# Shaping a nanobody against a Campylobacter jejuni transformation system protein

Our target was a transformation system protein from Campylobacter jejuni: MEHKKHLEQKILQAQILQEKNKISREKLYKELEEVKAVQENTHISKIEIDSKILNISDLKKSFYQNPSYEKALNLAKKYFDIKAYQKTIFWALKANELDKQKQDSWLIFAQAKRALGEEKEAQSALDAYINYYGLMELDGK

Our starting binder was a nanobody of 115 residues: EVQLVESGGGLVQTGDSLRLSCAASGSTFSNAVMAWFRQAPGKQRELVARVFSEWFKEYADFAKVRFTISRDTAKQTVYLQMSSLRPEDTAVYYCAVYRRGRRYWGQGTQVTVSS

Predicted starting complex, target first:
Amino acid sequence: MEHKKHLEQKILQAQILQEKNKISREKLYKELEEVKAVQENTHISKIEIDSKILNISDLKKSFYQNPSYEKALNLAKKYFDIKAYQKTIFWALKANELDKQKQDSWLIFAQAKRALGEEKEAQSALDAYINYYGLMELDGK
Amino acid sequence: EVQLVESGGGLVQTGDSLRLSCAASGSTFSNAVMAWFRQAPGKQRELVARVFSEWFKEYADFAKVRFTISRDTAKQTVYLQMSSLRPEDTAVYYCAVYRRGRRYWGQGTQVTVSS
């Protein structure tokens, strides 16, 4: 019966893991929906866009001097802010190459794909992340 | 249960190209992550390439230039295109699929590259 109790413990642990994974998936999809709502209601002036383009140039220079996940992800976010979604995807993929385990590069990629009307690719990216990494807690960090 | 069937291995010459295929059966893998690993005699099994989607791929350093991983989701199949093969690429190549945090292996296909 020791073998049976061990199996029952593994089954319970798997159920807990699956529930946490469900919660993580739901959080990721909710964040994706929030981006859609913000995008539909956001109006950006030309002056604000021009200022953000200058900031992007400085950050790109910094990235090529010393590449990092955080710099690439920040570039993706800044391009997303000015609705340059193809460039958002480029920098999301650069960030992903530098650290595949960090979820934010996958999330910003999905957000850009959704903004381009490619919903299936957006969902497929998040599903692949969850399927590979399992129950990775989503935190707002 | 997941079953993986590799094919396309064989004996080739240095400089040749070879395409490995791995078909998944049993359940739908439209959102699965798939990979190729290899194991040379006396060595540990090592990652060759992993495909999360057509946009998200990972390659070992030795594979980045010479190998390409791809998948056909409709056929539930993953491919490894290998070019400029070298004797050090001789190994058993294993397909893997990740689903719900678990990794499943195929039986492997032998690739032998003669000098």
């Amino acid at each position: 019966m020791e073998h049976k109790k061990h199996l029952e413990q593994k089954i319970l642990q798997a159920q807990i893991l699956q529930e946490k994974n469900k919660i993580s998936r739901e959080k990721l999809y909710k964040e994706l929906e929030e981006v859609k709502a913000v995008q539909e209601n956001t109006h950006i002036s030309k002056i604000e866009i021009d200022s953000k383009i200058l900031n992007i140039s400085d950050l790109k220079k910094s990235f090529y001097q010393n590449p990092s996940y955080e710099k690439a992800l920040n570039l993706a976010k800044k391009y997303f802010d000015i609705k340059a979604y193809q460039k958002t995807i480029f920098w999301a993929l650069k960030a992903n190459e530098l650290d595949k385990q960090k979820q934010d590069s996958w999330l910003i990629f999905a957000q850009a794909k959704r903004a381009l009307g490619e919903e299936k690719e957006a969902q497929s990216a998040l599903d692949a992340y969850i399927n590979y990494y399992g129950l990775m807690e989503l935190d707002g960090k | 249960e997941v079953q993986l069937v590799e094919s396309g291995g064989g004996l080739v010459q240095t400089g040749d190209s070879l395409r490995l295929s791995c078909a998944a059966s049993g359940s739908t893998f439209s959102n699965a992550v798939m990979a190729w690993f290899r194991q040379a005699p006396g060595k540990q099994r090592e990652l060759v390439a992993r495909v999360f989607s057509e946009w998200f791929k990972e390659y070992a350093d030795f594979a980045k230039v010479r190998f390409t991983i791809s998948r056909d989701t409709a056929k539930q199949t993953v491919y490894l295109q290998m070019s400029s093969l070298r004797p050090e690429d001789t190994a058993v190549y294993y397909c893997a699929v990740y689903r719900r945090g678990r990794r499943y292996w195929g039986q492997g296909t032998q690739v032998t590259v003669s000098s």

The site we will look at was almost entirely helical, mixing hydrophobic target residues such as W106, F109 and L135 with charged ones such as K100 and D139. Numbering runs sequentially along each chain, without an antibody scheme. Every structure, and every verdict on binding, was computed rather than measured.

## Trial 1: K57L/Y98R

The predicted outcome of K57L/Y98R, in the binding loops CDR2 and CDR3, was a loss of binding. Neither the start nor this variant could be placed reliably on the target, so contacts cannot tell us why. The starting design stayed.

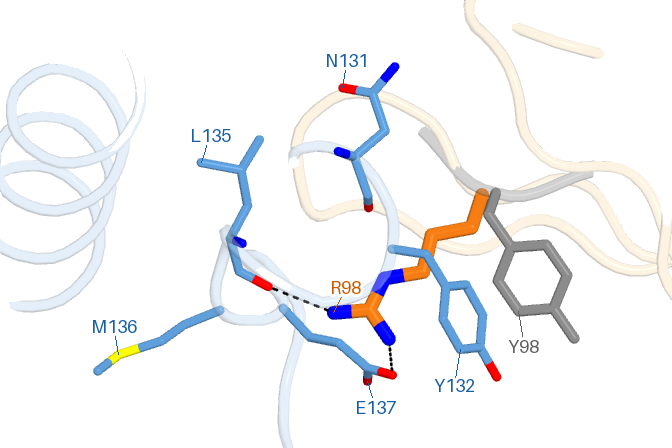
Y98R near target N131, Y132 and L135, with the old side chain gray, the new one orange and target residues blue. Throughout, dashed lines are the polar contacts of just the one model drawn; the text follows the consensus of the predictions, so the two can differ.

## Trial 2: A32S/R99F/R102L

A32S/R99F/R102L strengthened predicted binding, and all three changes were carried forward. The binder now had a defined pose, in which S32 in CDR1 grazed target N131, while F99 and L102 in CDR3 found no lasting partner. Such sparse contacts do not explain the gain, and we cannot credit any one change.

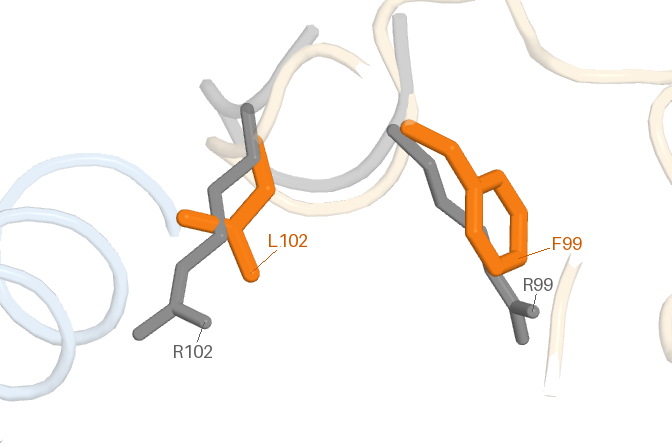
R99F and R102L, with the old binder laid onto the new pose and no target residue near enough to draw.

## Trial 3: N31W/Y98S

The binder bearing N31W/Y98S was predicted to stick far worse than the best design so far. In CDR1, N31 had rested against target D127 and made a backbone hydrogen bond to N131, while binder Y98 had covered target L135. No reliable pose remained. Added bulk at 31 or the missing ring at 98 could have been responsible.

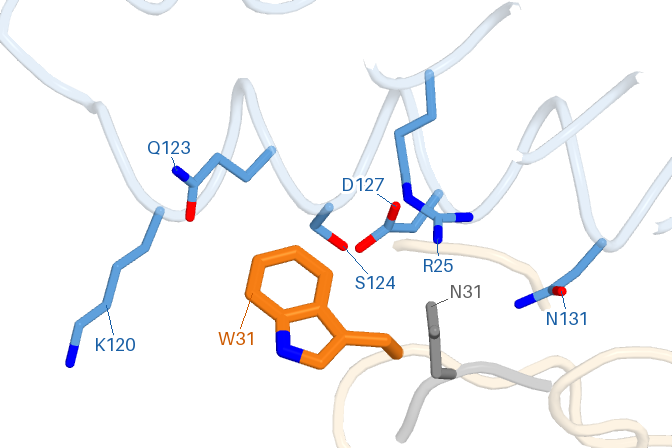
N31W with target S124, D127 and N131.

## Trial 4: V33I/F56N

As a result of V33I/F56N, much predicted affinity was lost, along with any dependable pose. Binder V33 had touched target N131, and F56 in CDR2 had nestled among target L93, N96, W106, F109 and A125. A small polar asparagine would suit that largely hydrophobic pocket poorly, though this trial did not separate the changes.

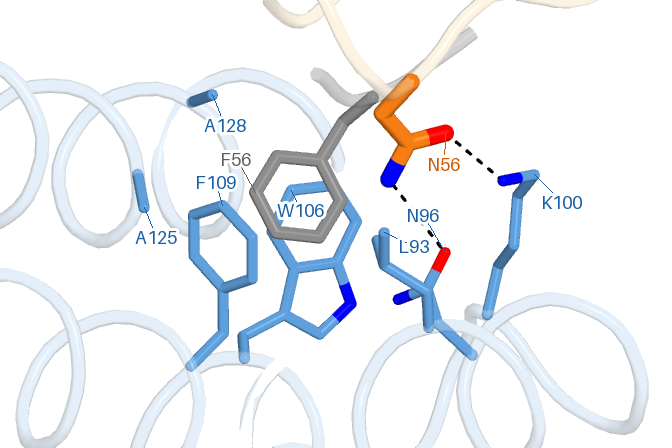
F56N among target L93, N96, W106 and F109.

## Trial 5: W55D/R100K

W55D/R100K appeared to impair modelled binding severely, leaving the binder's placement uncertain. Its W55 had lain against target L93, F109 and K113, and its R100 had made a backbone hydrogen bond to target Q18. Lysine keeps both backbone and charge, so trading a broad ring for a small acid was the likelier cause.

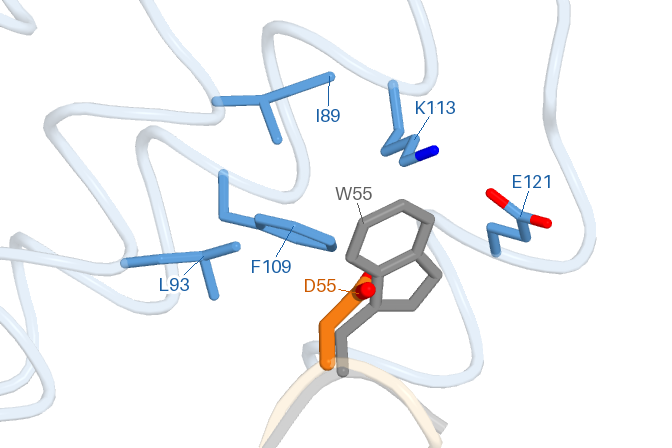
W55D near target L93, F109 and K113, with the variant laid onto the earlier pose.

## Trial 6: V33I

Carrying V33I alone, the binder formed a weaker predicted interaction than the best design so far. Valine in CDR1 had leaned on target N131; with isoleucine, no trustworthy pose emerged. Perhaps these surroundings left no room for an extra carbon.

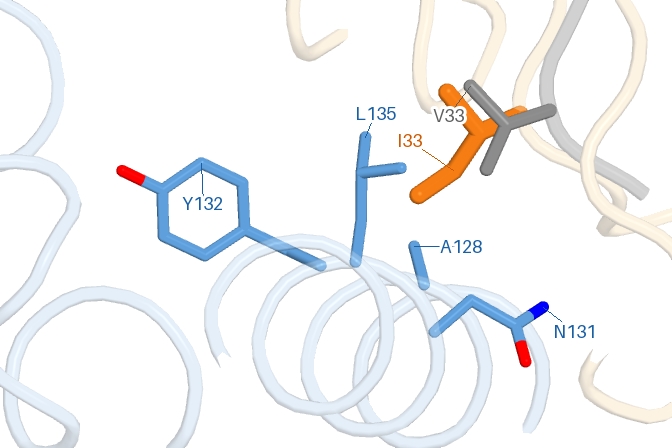
V33I beside target A128, N131, Y132 and L135.

## Trial 7: R50E

The computed outcome of R50E was a large loss of binding. R50 in CDR2 had lain along target L135 and formed a salt bridge with D139, whereas the variant had no settled pose. Reversing the charge probably turned attraction to that aspartate into repulsion.

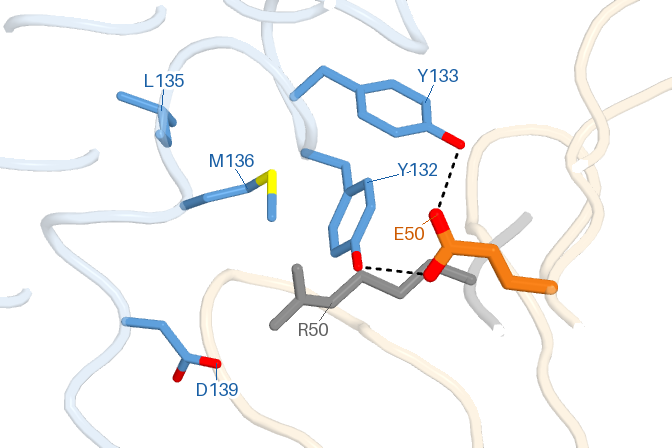
R50E with target Y132, L135 and D139.

## Trial 8: K57D/R103Y

K57D/R103Y greatly weakened predicted binding. Binder K57 had made a backbone hydrogen bond to target K100, and R103 in CDR3 a salt bridge with target D139. The variant could not be positioned with confidence. Tyrosine cannot replace that charge pairing, although the new acid at 57 may also have mattered.

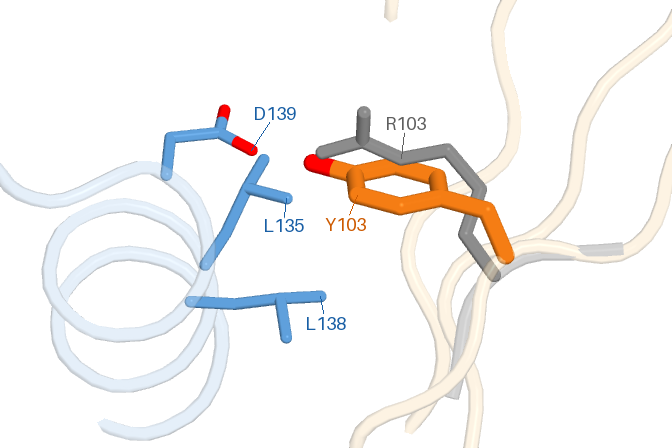
R103Y near target L135, L138 and D139, with the variant laid onto the earlier pose.

## Trial 9: T28D/F52I

The binder bearing T28D/F52I was expected to stick better than the best design so far, still that of trial 2, and replaced it. Position 28 had no stable contact before or after. In CDR2, F52 had met target A128, Y132 and L135; I52 kept the first two, left L135 and reached K100 and W106.

Elsewhere, binder E58 gained packing and a hydrogen bond with target Y132, while binder N31 left target D127. The smaller, branched isoleucine may have let the loop seat better, but it was not tested alone.

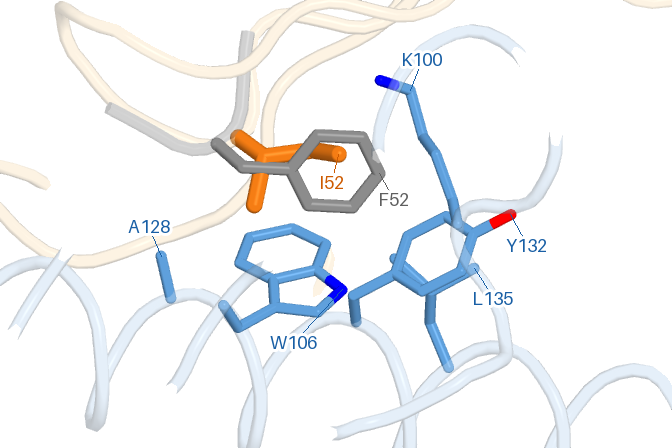
F52I among target K100, W106, A128, Y132 and L135.

## Trial 10: F29S/G101A

With F29S/G101A, predicted affinity was gained, and both changes were kept. Neither residue at 29 engaged the target steadily. In CDR3, G101 had brushed target A14, L17 and L138, while alanine brushed only L138.

More happened elsewhere. Binder Y98 settled against target N131 and G134, hydrogen bonding to the latter's backbone. Binder R50 lost its salt bridge to target D139, and binder E58 its packing against target Y132. The benefit may therefore have come indirectly, from a shift in how the loops sat.

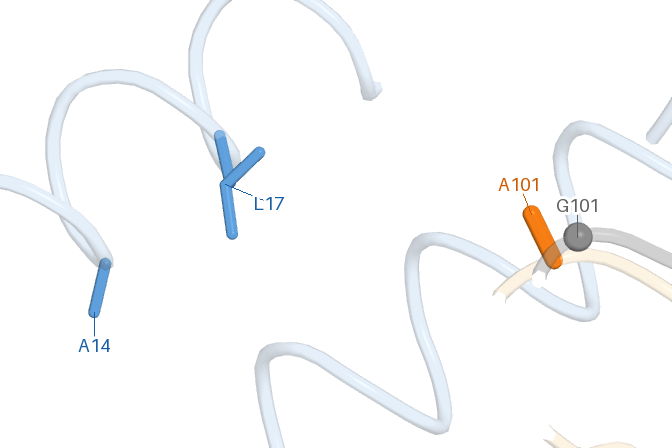
G101A beside target A14 and L17.

## Trial 11: W55Q/F56V/Y98I

W55Q/F56V/Y98I appeared to damage computed binding badly, and no convincing pose survived. Binder W55 and F56 had covered the patch around target L93 and F109, while binder Y98 had spanned target N131, G134, L135 and L138. Removing three aromatic side chains plausibly cost broad packing, and isoleucine lacks tyrosine's hydrogen-bonding hydroxyl.

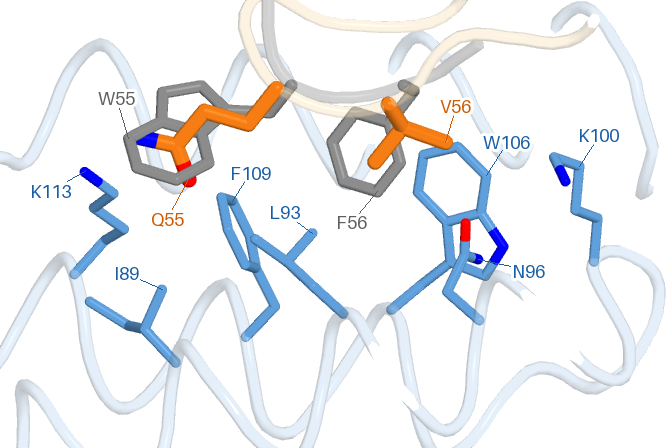
W55Q and F56V with target L93, W106, F109 and K113.

## Trial 12: F56L/E58S/R103K

Carrying F56L/E58S/R103K, the binder formed a far weaker modelled interaction than the best design so far, with no reliable placement. F56 had occupied its pocket, E58 had touched target K100, and R103 had paired with target D139. Leucine stays hydrophobic and lysine positive, so shape and reach may have mattered, or else the loss of glutamate.

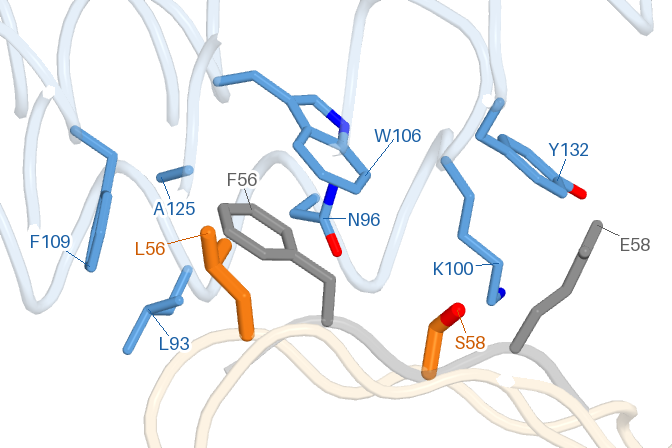
F56L and E58S with target K100, W106, F109 and Y132.

## Trial 13: R103G

The predicted outcome of R103G was a large drop in binding. Arginine had formed the salt bridge to target D139, and glycine held no steady contact. This single change suggested that the bridge was important, although glycine may also have loosened the loop.

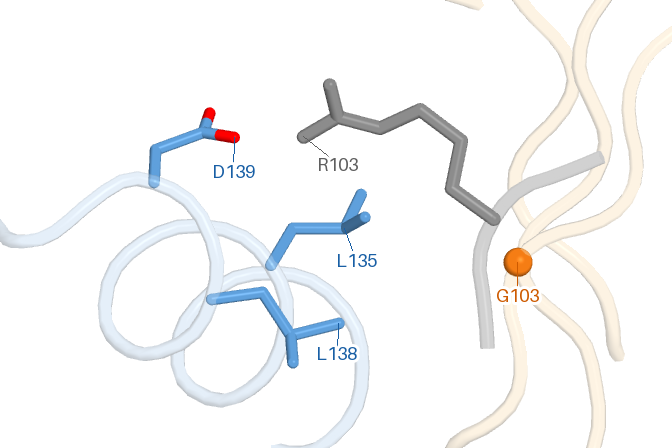
R103G beside target L135, L138 and D139.

## Trial 14: V33I

V33I, now made on the design from trial 10, strengthened predicted binding and was carried forward. Valine had contacted only target L135, whereas isoleucine reached N131 and Y132 as well.

Recall that the same change had hurt in trial 6. Four positions had changed since, including binder 52, which also faced target Y132. Losing the ring there may have made room, though no trial isolated that link.

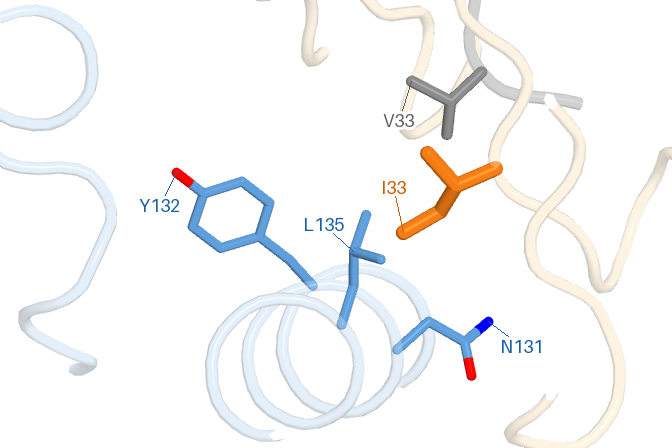
V33I with target N131, Y132 and L135.

## Trial 15: S53W/F56V

The binder bearing S53W/F56V was predicted to hold on far less well than the best design so far, and its pose became uncertain. In CDR2, S53 had only skimmed target A128, while F56 had filled the pocket by target W106 and F109. Tryptophan may have crowded the interface, valine may have underfilled the pocket, or both.

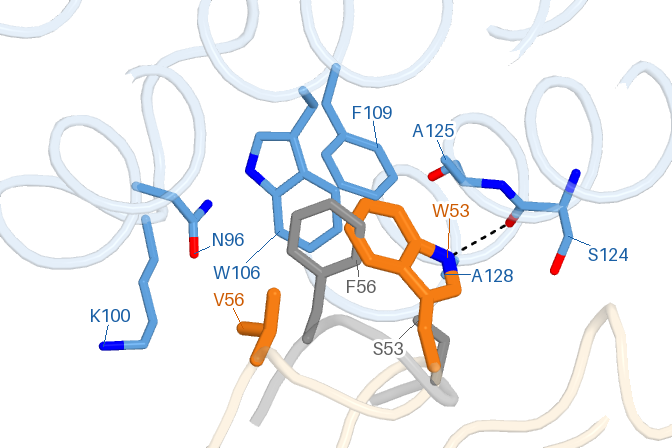
S53W and F56V with target W106, F109, A125 and A128.

## Trial 16: I33V/I52V

As a result of I33V/I52V, a great deal of predicted affinity was lost. Each side chain shrank by one carbon: position 33 let go of target Y132, and position 52 of target K100. Binder E54 no longer sat close to the like-charged target E121, but any relief was apparently outweighed by looser packing.

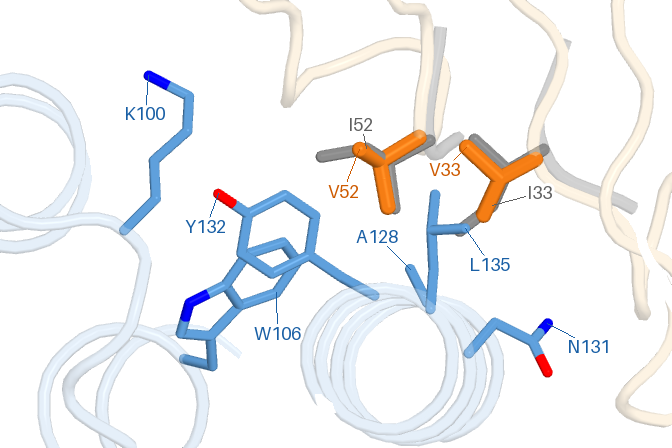
I33V and I52V with target K100, W106, N131 and Y132.

## What this target wants from a binder

The best design overall came from trial 14. It carried T28D/F29S/A32S/V33I/F52I/R99F/G101A/R102L, had a confidently modelled interface, and was predicted to bind far better than the start.

Its sequence was: EVQLVESGGGLVQTGDSLRLSCAASGSDSSNSIMAWFRQAPGKQRELVARVISEWFKEYADFAKVRFTISRDTAKQTVYLQMSSLRPEDTAVYYCAVYFRALRYWGQGTQVTVSS

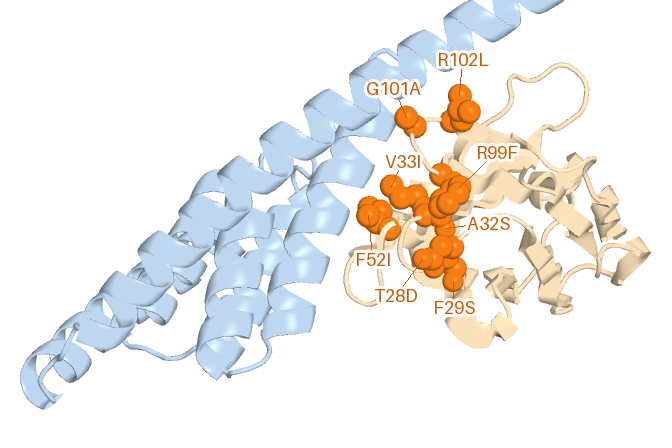
The final complex, with the target pale blue, the binder pale orange and side chains that differ from the start as orange spheres.

So what should we take away? The predictions favored aromatic side chains at three binder positions: W55 against target L93, F109 and K113, with a hydrogen bond to E121; F56 in the pocket by target W106; and Y98 hydrogen bonding to the target backbone at G134 and L135. That evidence came from contacts and combined changes, since none was altered alone.

They also favored isoleucines at binder 33 and 52 together around target Y132, arginine at 103 to pair with target D139, and arginine at 50 against target L135. Binder K57 and E58 added contacts at target K100, while binder R100, A101 and L102 met the target helix bearing A14, L17 and Q18.

The predictions argued against shrinking the aromatics, shortening both isoleucines, placing an acid at 50 or giving up R103. And as V33I showed, they could favor a rejected change once the binder around it was different.